Mutating a nanobody against the serine-protein kinase RsbW

The starting design was a nanobody modelled against a mostly helical face of RsbW, a serine-protein kinase from the Bacteroidota/Chlorobiota group, with both its CDR loops and its framework in contact. All structures and outcomes here came from computation, so the rankings reflect predicted interface scores and not measured affinities.

Target: MEKINKIRVSSSTKNLAKLRNFIEKNAIDSGIDDSTINQIIMSVDEACTNIIKHAHKFNENETIDVETKSDKGQFKIILMYKGKGFDPNDLSSPDMKEYFNNFKVGGLGVPIMKKFMNKIEYVRLNSDKNFLTLIKYL

Starting nanobody: DVQLQESGGGLVQAGGSLRLSCAASGSTLSDGYVGWWRQAPGKEREFVARIFDGGYTFLADSVKGRFTISIDSAENTLALQMNRLKPEDTAVYYCFAIFDRDYWGQGTQVTVSS

Modelled complex:
């Protein structure tokens, strides 16, 4: 049976430590080694920072829902958030162009996520609900 | 009100070392997304290094093994130790943080002569 763990945090960098602890605990419970946990945590940290800055524009009334799943030799982190999304797999999209312009550097968060995660999935539902899934093969 | 102030830049010969420091006021560095970025003449600003609580660090491939990033929690300062410097490291180095918005320091010039 699939184990599902969830947390909701307000969209603030002050909650990044709380999210890192949540991810670490769930990864340890899934038997993941420290080196892999560090890669996962760095990727989640970059993804959440992008959501805080770009989707929520630092509005702490917004929330980020984070869910972990461990099944079939994979560890997944699912980030659900409302607002403007970005698809890290489509570098030519208008959203990715705006992302690069606002950071004044090419793809900081996306390169880190792609370097450490085996697969990244992005789904946008309706006009404002976004699901970003970071997948690590175990 | 958050302010970031860099120091430690200067002129150094290739192979030398410099230590940059960024003093932060108005917020605790370990609560945010913090790191170092640099901009060489005629180039876009690029990522150098970042650190977060628990001692986790990430460095750009071009500086890995030569640069070390650290936070001094007692002094609330972010440091970048730069060893085996190359002329290609010549740039303005910026302390960067995200809390309730982006904060950039004014930058400190590092010039590496051959």
């Amino acid at each position: 049976m699939e184990k599902i763990n969830k947390i909701r945090v307000s969209s603030s960098t002050k909650n990044l430590a709380k999210l890192r602890n949540f991810i670490e605990k769930n990864a340890i419970d899934s038997g993941i080694d420290d080196s892999t946990i560090n890669q996962i945590i760095m990727s989640v940290d970059e993804a959440c920072t992008n959501i805080i800055k770009h989707a929520h524009k630092f509005n702490e009334n917004e929330t980020i829902d984070v869910e972990t799943k461990s099944d079939k030799g994979q560890f997944k982190i699912i980030l659900m958030y409302k607002g403007k999304g970005f698809d890290p797999n489509d570098l030519s999209s208008p959203d990715m162009k705006e992302y690069f312009n606002n950071f004044k550097v090419g793809g900081l968060g996306v390169p880190i996520m792609k370097k450490f995660m085996n697969k990244i999935e992005y789904v946008r539902l309706n006009s404002d609900k976004n699901f970003l899934t970071l997948i690590k093969y175990l | 009100d958050v302010q970031l102030q860099e120091s430690g830049g200067g002129l150094v010969q290739a192979g030398g070392s410099l230590r940059l420091s960024c003093a932060a006021s108005g917020s605790t560095l370990s609560d945010g997304y913090v790191g170092w970025w640099r901009q060489a003449p005629g180039k876009e600003r690029e990522f150098v290094a970042r650190i977060f609580d628990g001692g986790y660090t990430f460095l750009a491939d071009s500086v890995k093994g030569r640069f070390t990033i650290s936070i001094d929690s007692a002094e609330n300062t972010l440091a970048l130790q730069m060893n085996r410097l190359k002329p290609e490291d010549t740039a303005v180095y910026y302390c960067f943080a995200i809390f309730d918005r982006d904060y950039w320091g004014q930058g400190t010039q590092v010039t590496v002569s051959s």

Numbering is sequential along each chain. The binder's R50 formed salt bridges with target D45 and E46, and its Y33 hydrogen-bonded to E46. Binder D53, D61 and D102 paired with target R20, K115 and K53, respectively, while framework W37, R45 and F47 covered target V105 and L108.

The first mutant changed D to L at position 53 in CDR2 and R to F at position 101 in CDR3. The aspartate had paired with target R20, and the arginine had grazed target F58. It ranked lower than the start. No reliable pose emerged, possibly because leucine could not complement the charge of R20.

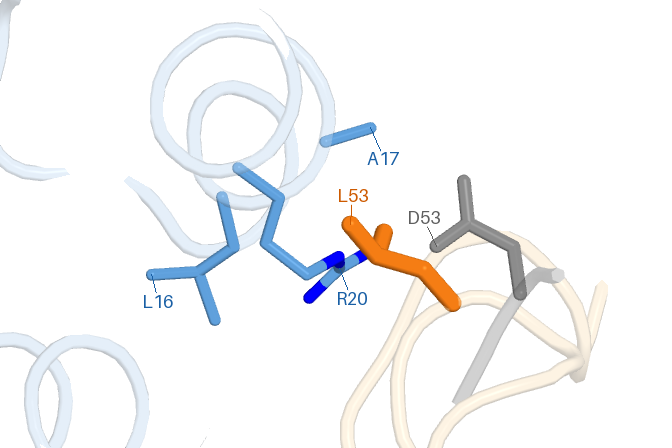
D to L at position 53, overlaid on the earlier pose, with the old side chain gray, the new one orange and target L16, A17 and R20 blue. Dashes in these pictures mark polar contacts in a single prediction; only those that persist from model to model count as bonds in the text.

Next came S to Q at position 30 in CDR1 and I to N at position 98 in CDR3. The serine had brushed target R20, and the isoleucine had rested on target F58. This mutant was inferior by the score, with an uncertain placement. A polar amide may have suited the aromatic ring poorly.

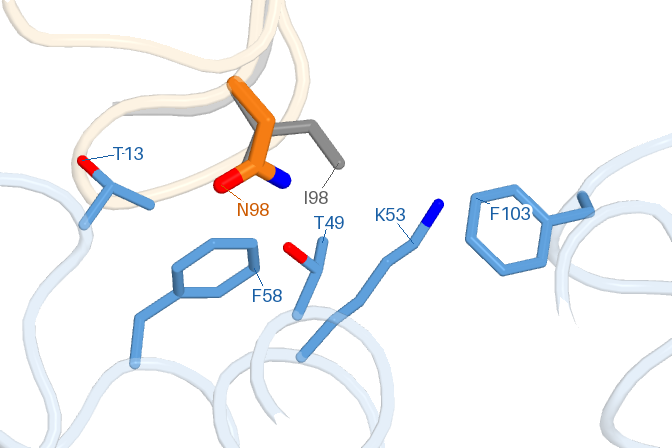
I to N at position 98, overlaid on the earlier pose near target T49, K53 and F58.

Y to G at position 33 in CDR1 was paired with F to Q at position 52 in CDR2. The tyrosine had touched target E46, T49 and L108, and the phenylalanine R20 and M42. The pair ranked worse and could not be placed confidently. Removing both rings probably cost too much packing.

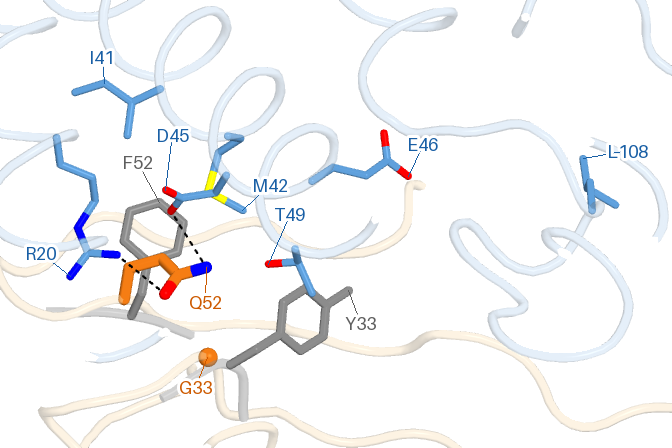
Y to G at position 33 and F to Q at position 52, with target R20, M42, E46 and T49.

Another mutant combined Y to F at position 56 in CDR2 with F to Y at position 96 in CDR3. Binder Y56 had hydrogen-bonded to target N38, while F96 had no lasting contact. It ranked about level, and the start remained the incumbent. F56 lay against target N38 and M42, and Y96 hydrogen-bonded to target K53 and touched G106, so gains and losses may have cancelled.

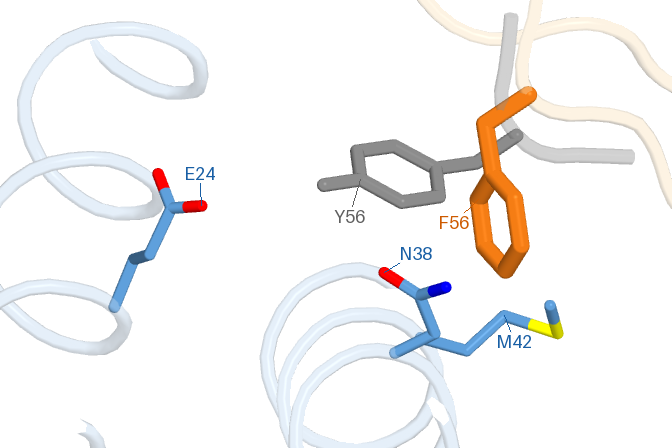
Y to F at position 56, with target E24, N38 and M42.

F to E at position 52 and D to Y at position 53 replaced neighbors that had both contacted target R20. The mutant ranked lower and gave no dependable pose. Shifting the acid to position 52 may have brought it too near target D45.

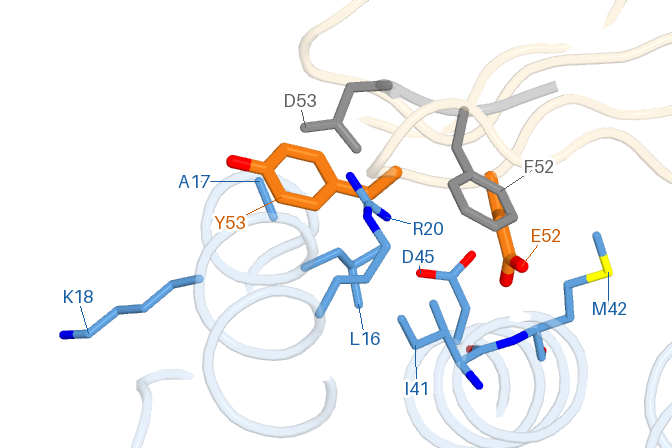
F to E at position 52 and D to Y at position 53, overlaid on the earlier pose near target R20, M42 and D45.

T to S at position 28 in CDR1 came with D to E at position 100 in CDR3. The threonine had no regular partner, and the aspartate had only skimmed target F58. The result was inferior by the score. Its pose was uncertain, and the contacts did not explain the loss.

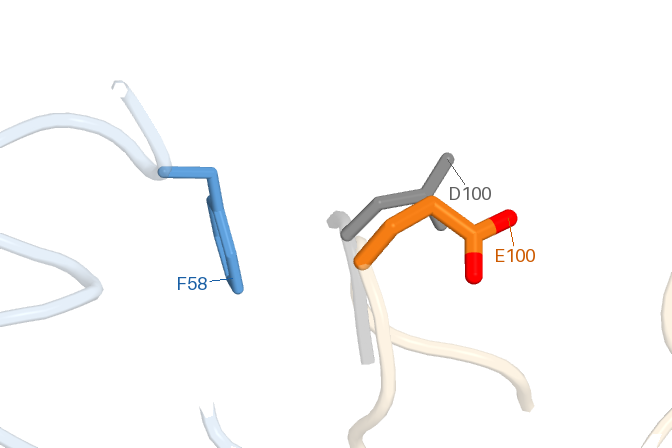
D to E at position 100, with target F58.

Then came F to S at position 52 and I to M at position 98, where the old residues had touched target R20 and M42, and target F58, respectively. This mutant ranked far higher and became the incumbent. S52 still touched R20 and hydrogen-bonded to target D45, while the longer, flexible M98 reached target T49, K53 and F58. Binder D31 gained a backbone hydrogen bond with target K14, and binder R50 and Y56 settled onto target M42 and I41, although D53 lost its salt bridge. The pair probably allowed a closer fit overall.

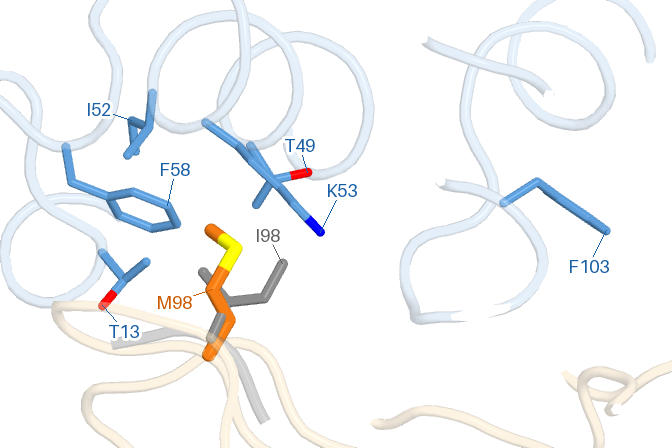
I to M at position 98, with target T49, I52, K53 and F58.

On that background, D to N at position 53 accompanied F to L at position 99 in CDR3. The aspartate had a backbone hydrogen bond to target R20, and the phenylalanine had grazed target T13 and F58. The mutant ranked far worse, with no trustworthy pose. The charge may have mattered even without a salt bridge, or the ring may have supported CDR3.

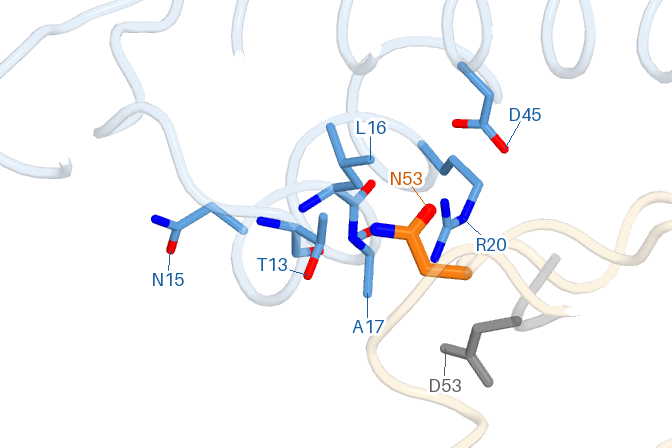
D to N at position 53, overlaid on the earlier pose near target A17, R20 and D45.

R to G at position 50 in CDR2 was tried with F to T at position 99. The arginine had bridged target D45 and E46 and lain against M42, whereas F99 had only marginal contacts. This was far inferior by the score, and the placement was unresolved. Leaving the target's acids without their positive partner was the likeliest cause.

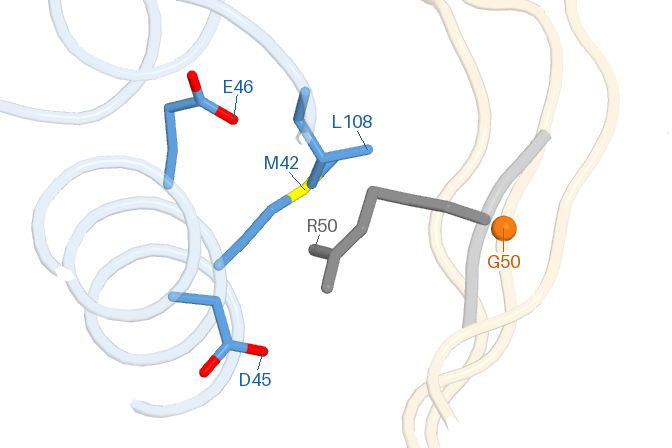
R to G at position 50, with target M42, D45 and E46.

The next mutations were S to N at position 30 and F to N at position 58 in CDR2. The serine had brushed target R20, and the binder's F58 had covered target M42, L108, I112 and F116. The mutant ranked better, and both were carried forward. N30 had no steady partner, N58 kept M42 and F116, and binder D53 regained its salt bridge as S52 lost its hydrogen bond. A smaller residue at 58 may have let CDR2 shift, though neither mutation was tested alone.

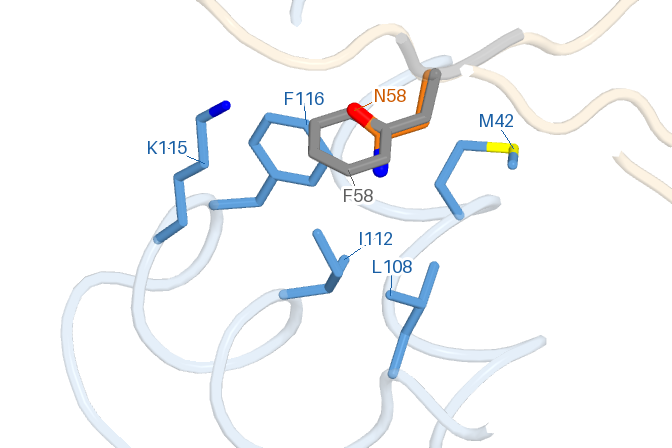
F to N at position 58, with target M42, L108, I112 and F116.

D to G at position 53 and Y to I at position 56 followed. The aspartate had paired with target R20, and the tyrosine had hydrogen-bonded to target E24 and touched N38 and I41. The mutant ranked far lower. G53 made only a backbone hydrogen bond to R20, and I56 touched target I41 and M42. Binder T57 lost its bond to N38, and N58 left target F116. Losing both charge and ring apparently outweighed new contacts by binder S52 and M98.

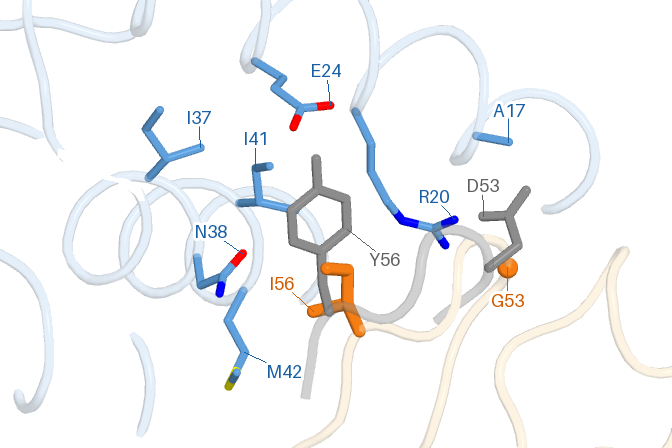
D to G at position 53 and Y to I at position 56, with target R20, E24, N38 and I41.

D to M at position 53 changed the partner of target R20 on its own. It ranked far worse. The methionine rested on target A17, a small hydrophobic contact that seemingly could not replace the negative charge.

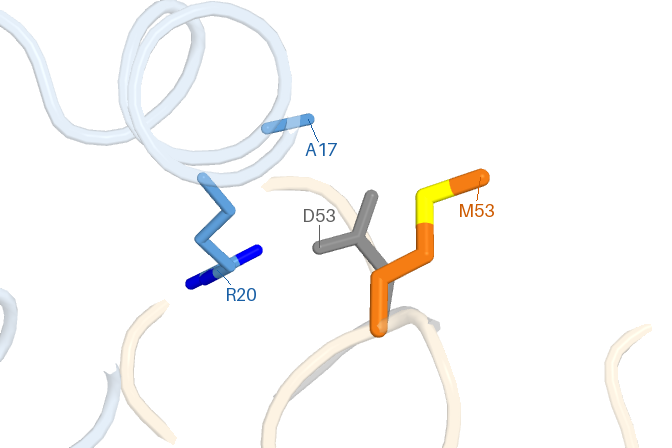
D to M at position 53, with target A17 and R20.

R to Y at position 50 was combined with T to M at position 57 in CDR2. The arginine had engaged target M42, D45 and E46, and the threonine had a backbone hydrogen bond to target N38. The mutant was far inferior by the score and lacked a convincing pose. Since methionine retains the same backbone groups, the missing positive charge was the stronger suspect.

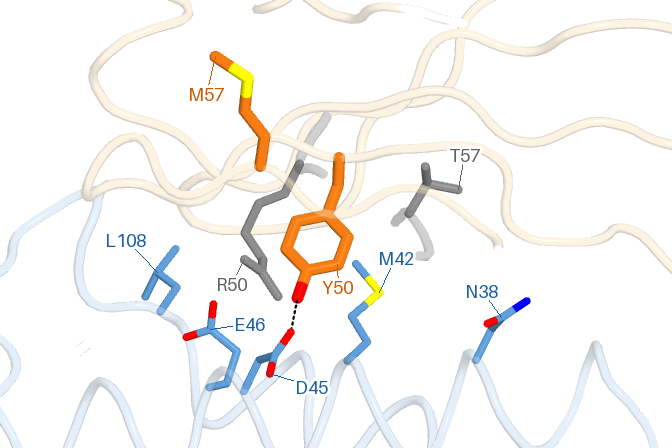
R to Y at position 50 and T to M at position 57, with target N38, M42, D45 and E46.

S to F at position 52 restored the original residue where serine had touched target R20. It ranked far lower. The ring contacted target R20, I41 and M42, but binder R50 left M42 and sat near the like-charged R20, while binder T57 lost its bond to target N38 and N58 its contact with F116. The bulk probably displaced its neighbors, which suggested that serine had contributed to the earlier gain.

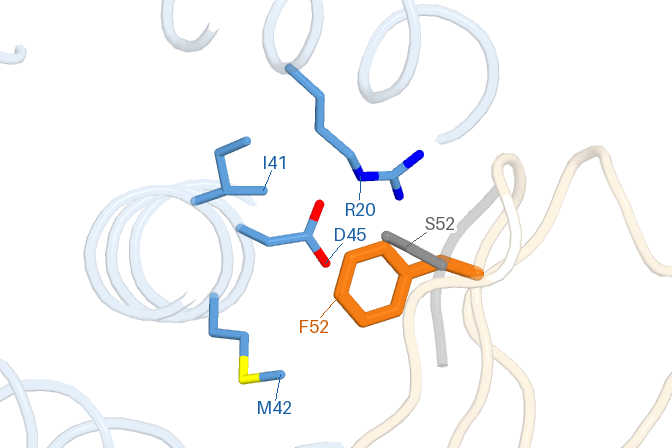
S to F at position 52, with target R20, I41, M42 and D45.

Y to W at position 56 replaced the tyrosine that had bonded to target E24 and touched N38 and I41. This mutant was superior by the score and became the incumbent. The tryptophan spread across target E24, I37, N38 and I41. Binder S52 recovered its bond to target D45, while D53 again lost its salt bridge. Broader coverage of the helix likely outweighed the hydroxyl's hydrogen bond.

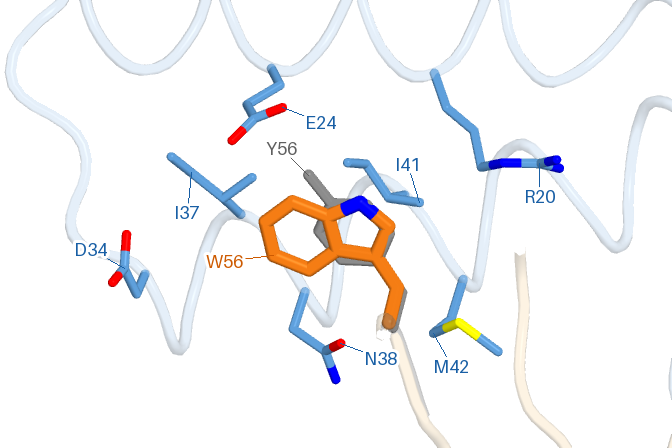
Y to W at position 56, with target E24, I37, N38 and I41.

R to H at position 50 came with D to W at position 53. The arginine had still bridged target D45 and E46, while the aspartate had only light contact with target A17 and R20. The pair ranked far worse, without a reliable placement. Histidine, shorter and mostly neutral, probably could not serve those acids, and tryptophan may have added crowding.

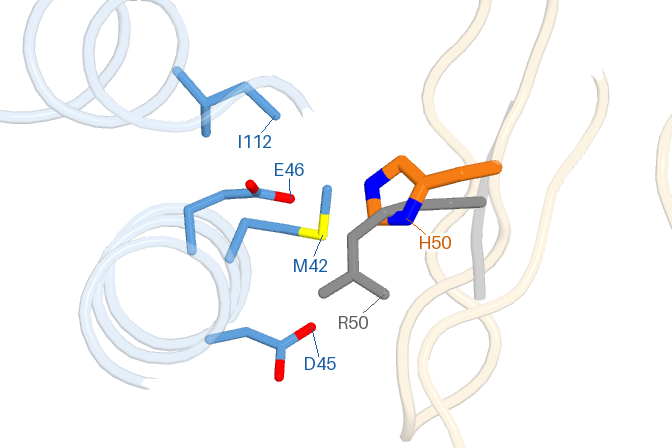
R to H at position 50, with target M42, D45 and E46.

F to P at position 96 altered a residue with no persistent target contact. It ranked far lower, and no pose was convincing. Since tyrosine had been tolerated there in a paired mutant, proline may have distorted the strand leading into CDR3.

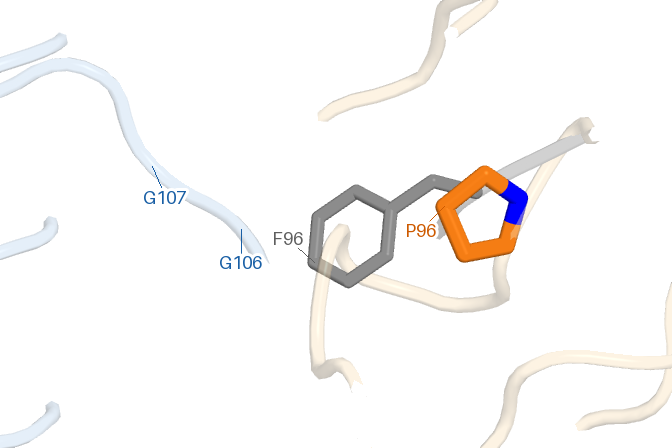
F to P at position 96, overlaid on the earlier pose near target G106 and G107.

G to Y at position 32 in CDR1 replaced a glycine that had just reached target T13. The mutant was far inferior by the score and could not be positioned with confidence. The loop may have needed glycine's flexibility or lacked room for a ring.

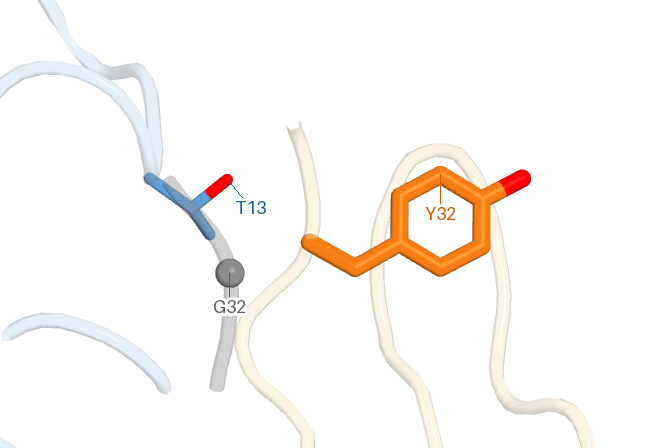
G to Y at position 32, with target T13.

The best design overall was the mutant that introduced W56, which also carried N30, S52, N58 and M98. It ranked far higher than the start and had a confidently predicted interface.

Final nanobody: DVQLQESGGGLVQAGGSLRLSCAASGSTLNDGYVGWWRQAPGKEREFVARISDGGWTNLADSVKGRFTISIDSAENTLALQMNRLKPEDTAVYYCFAMFDRDYWGQGTQVTVSS

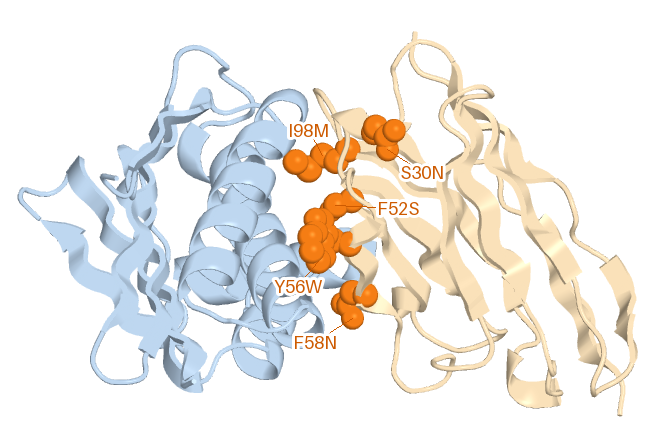
The final complex, with the target pale blue, the binder pale orange and the side chains that differ from the start as orange spheres.

For this target, the predictions favored a binder with arginine at 50 facing target D45 and E46, a small serine at 52, and aspartate at 53 near target R20, even though that salt bridge came and went. They favored a broad aromatic at 56 over target I37, N38 and I41. Methionine at 98 against target T49, K53 and F58, and asparagine at 58 against target M42 and F116, had support only from paired mutations. Binder D31, Y33 and T57 supplied hydrogen bonds, W37 and F47 covered target L108, and D61 and D102 paired with target lysines. The predictions disfavored losing the charge at 50 or 53, adding bulk at 52 or 32, and putting proline at 96.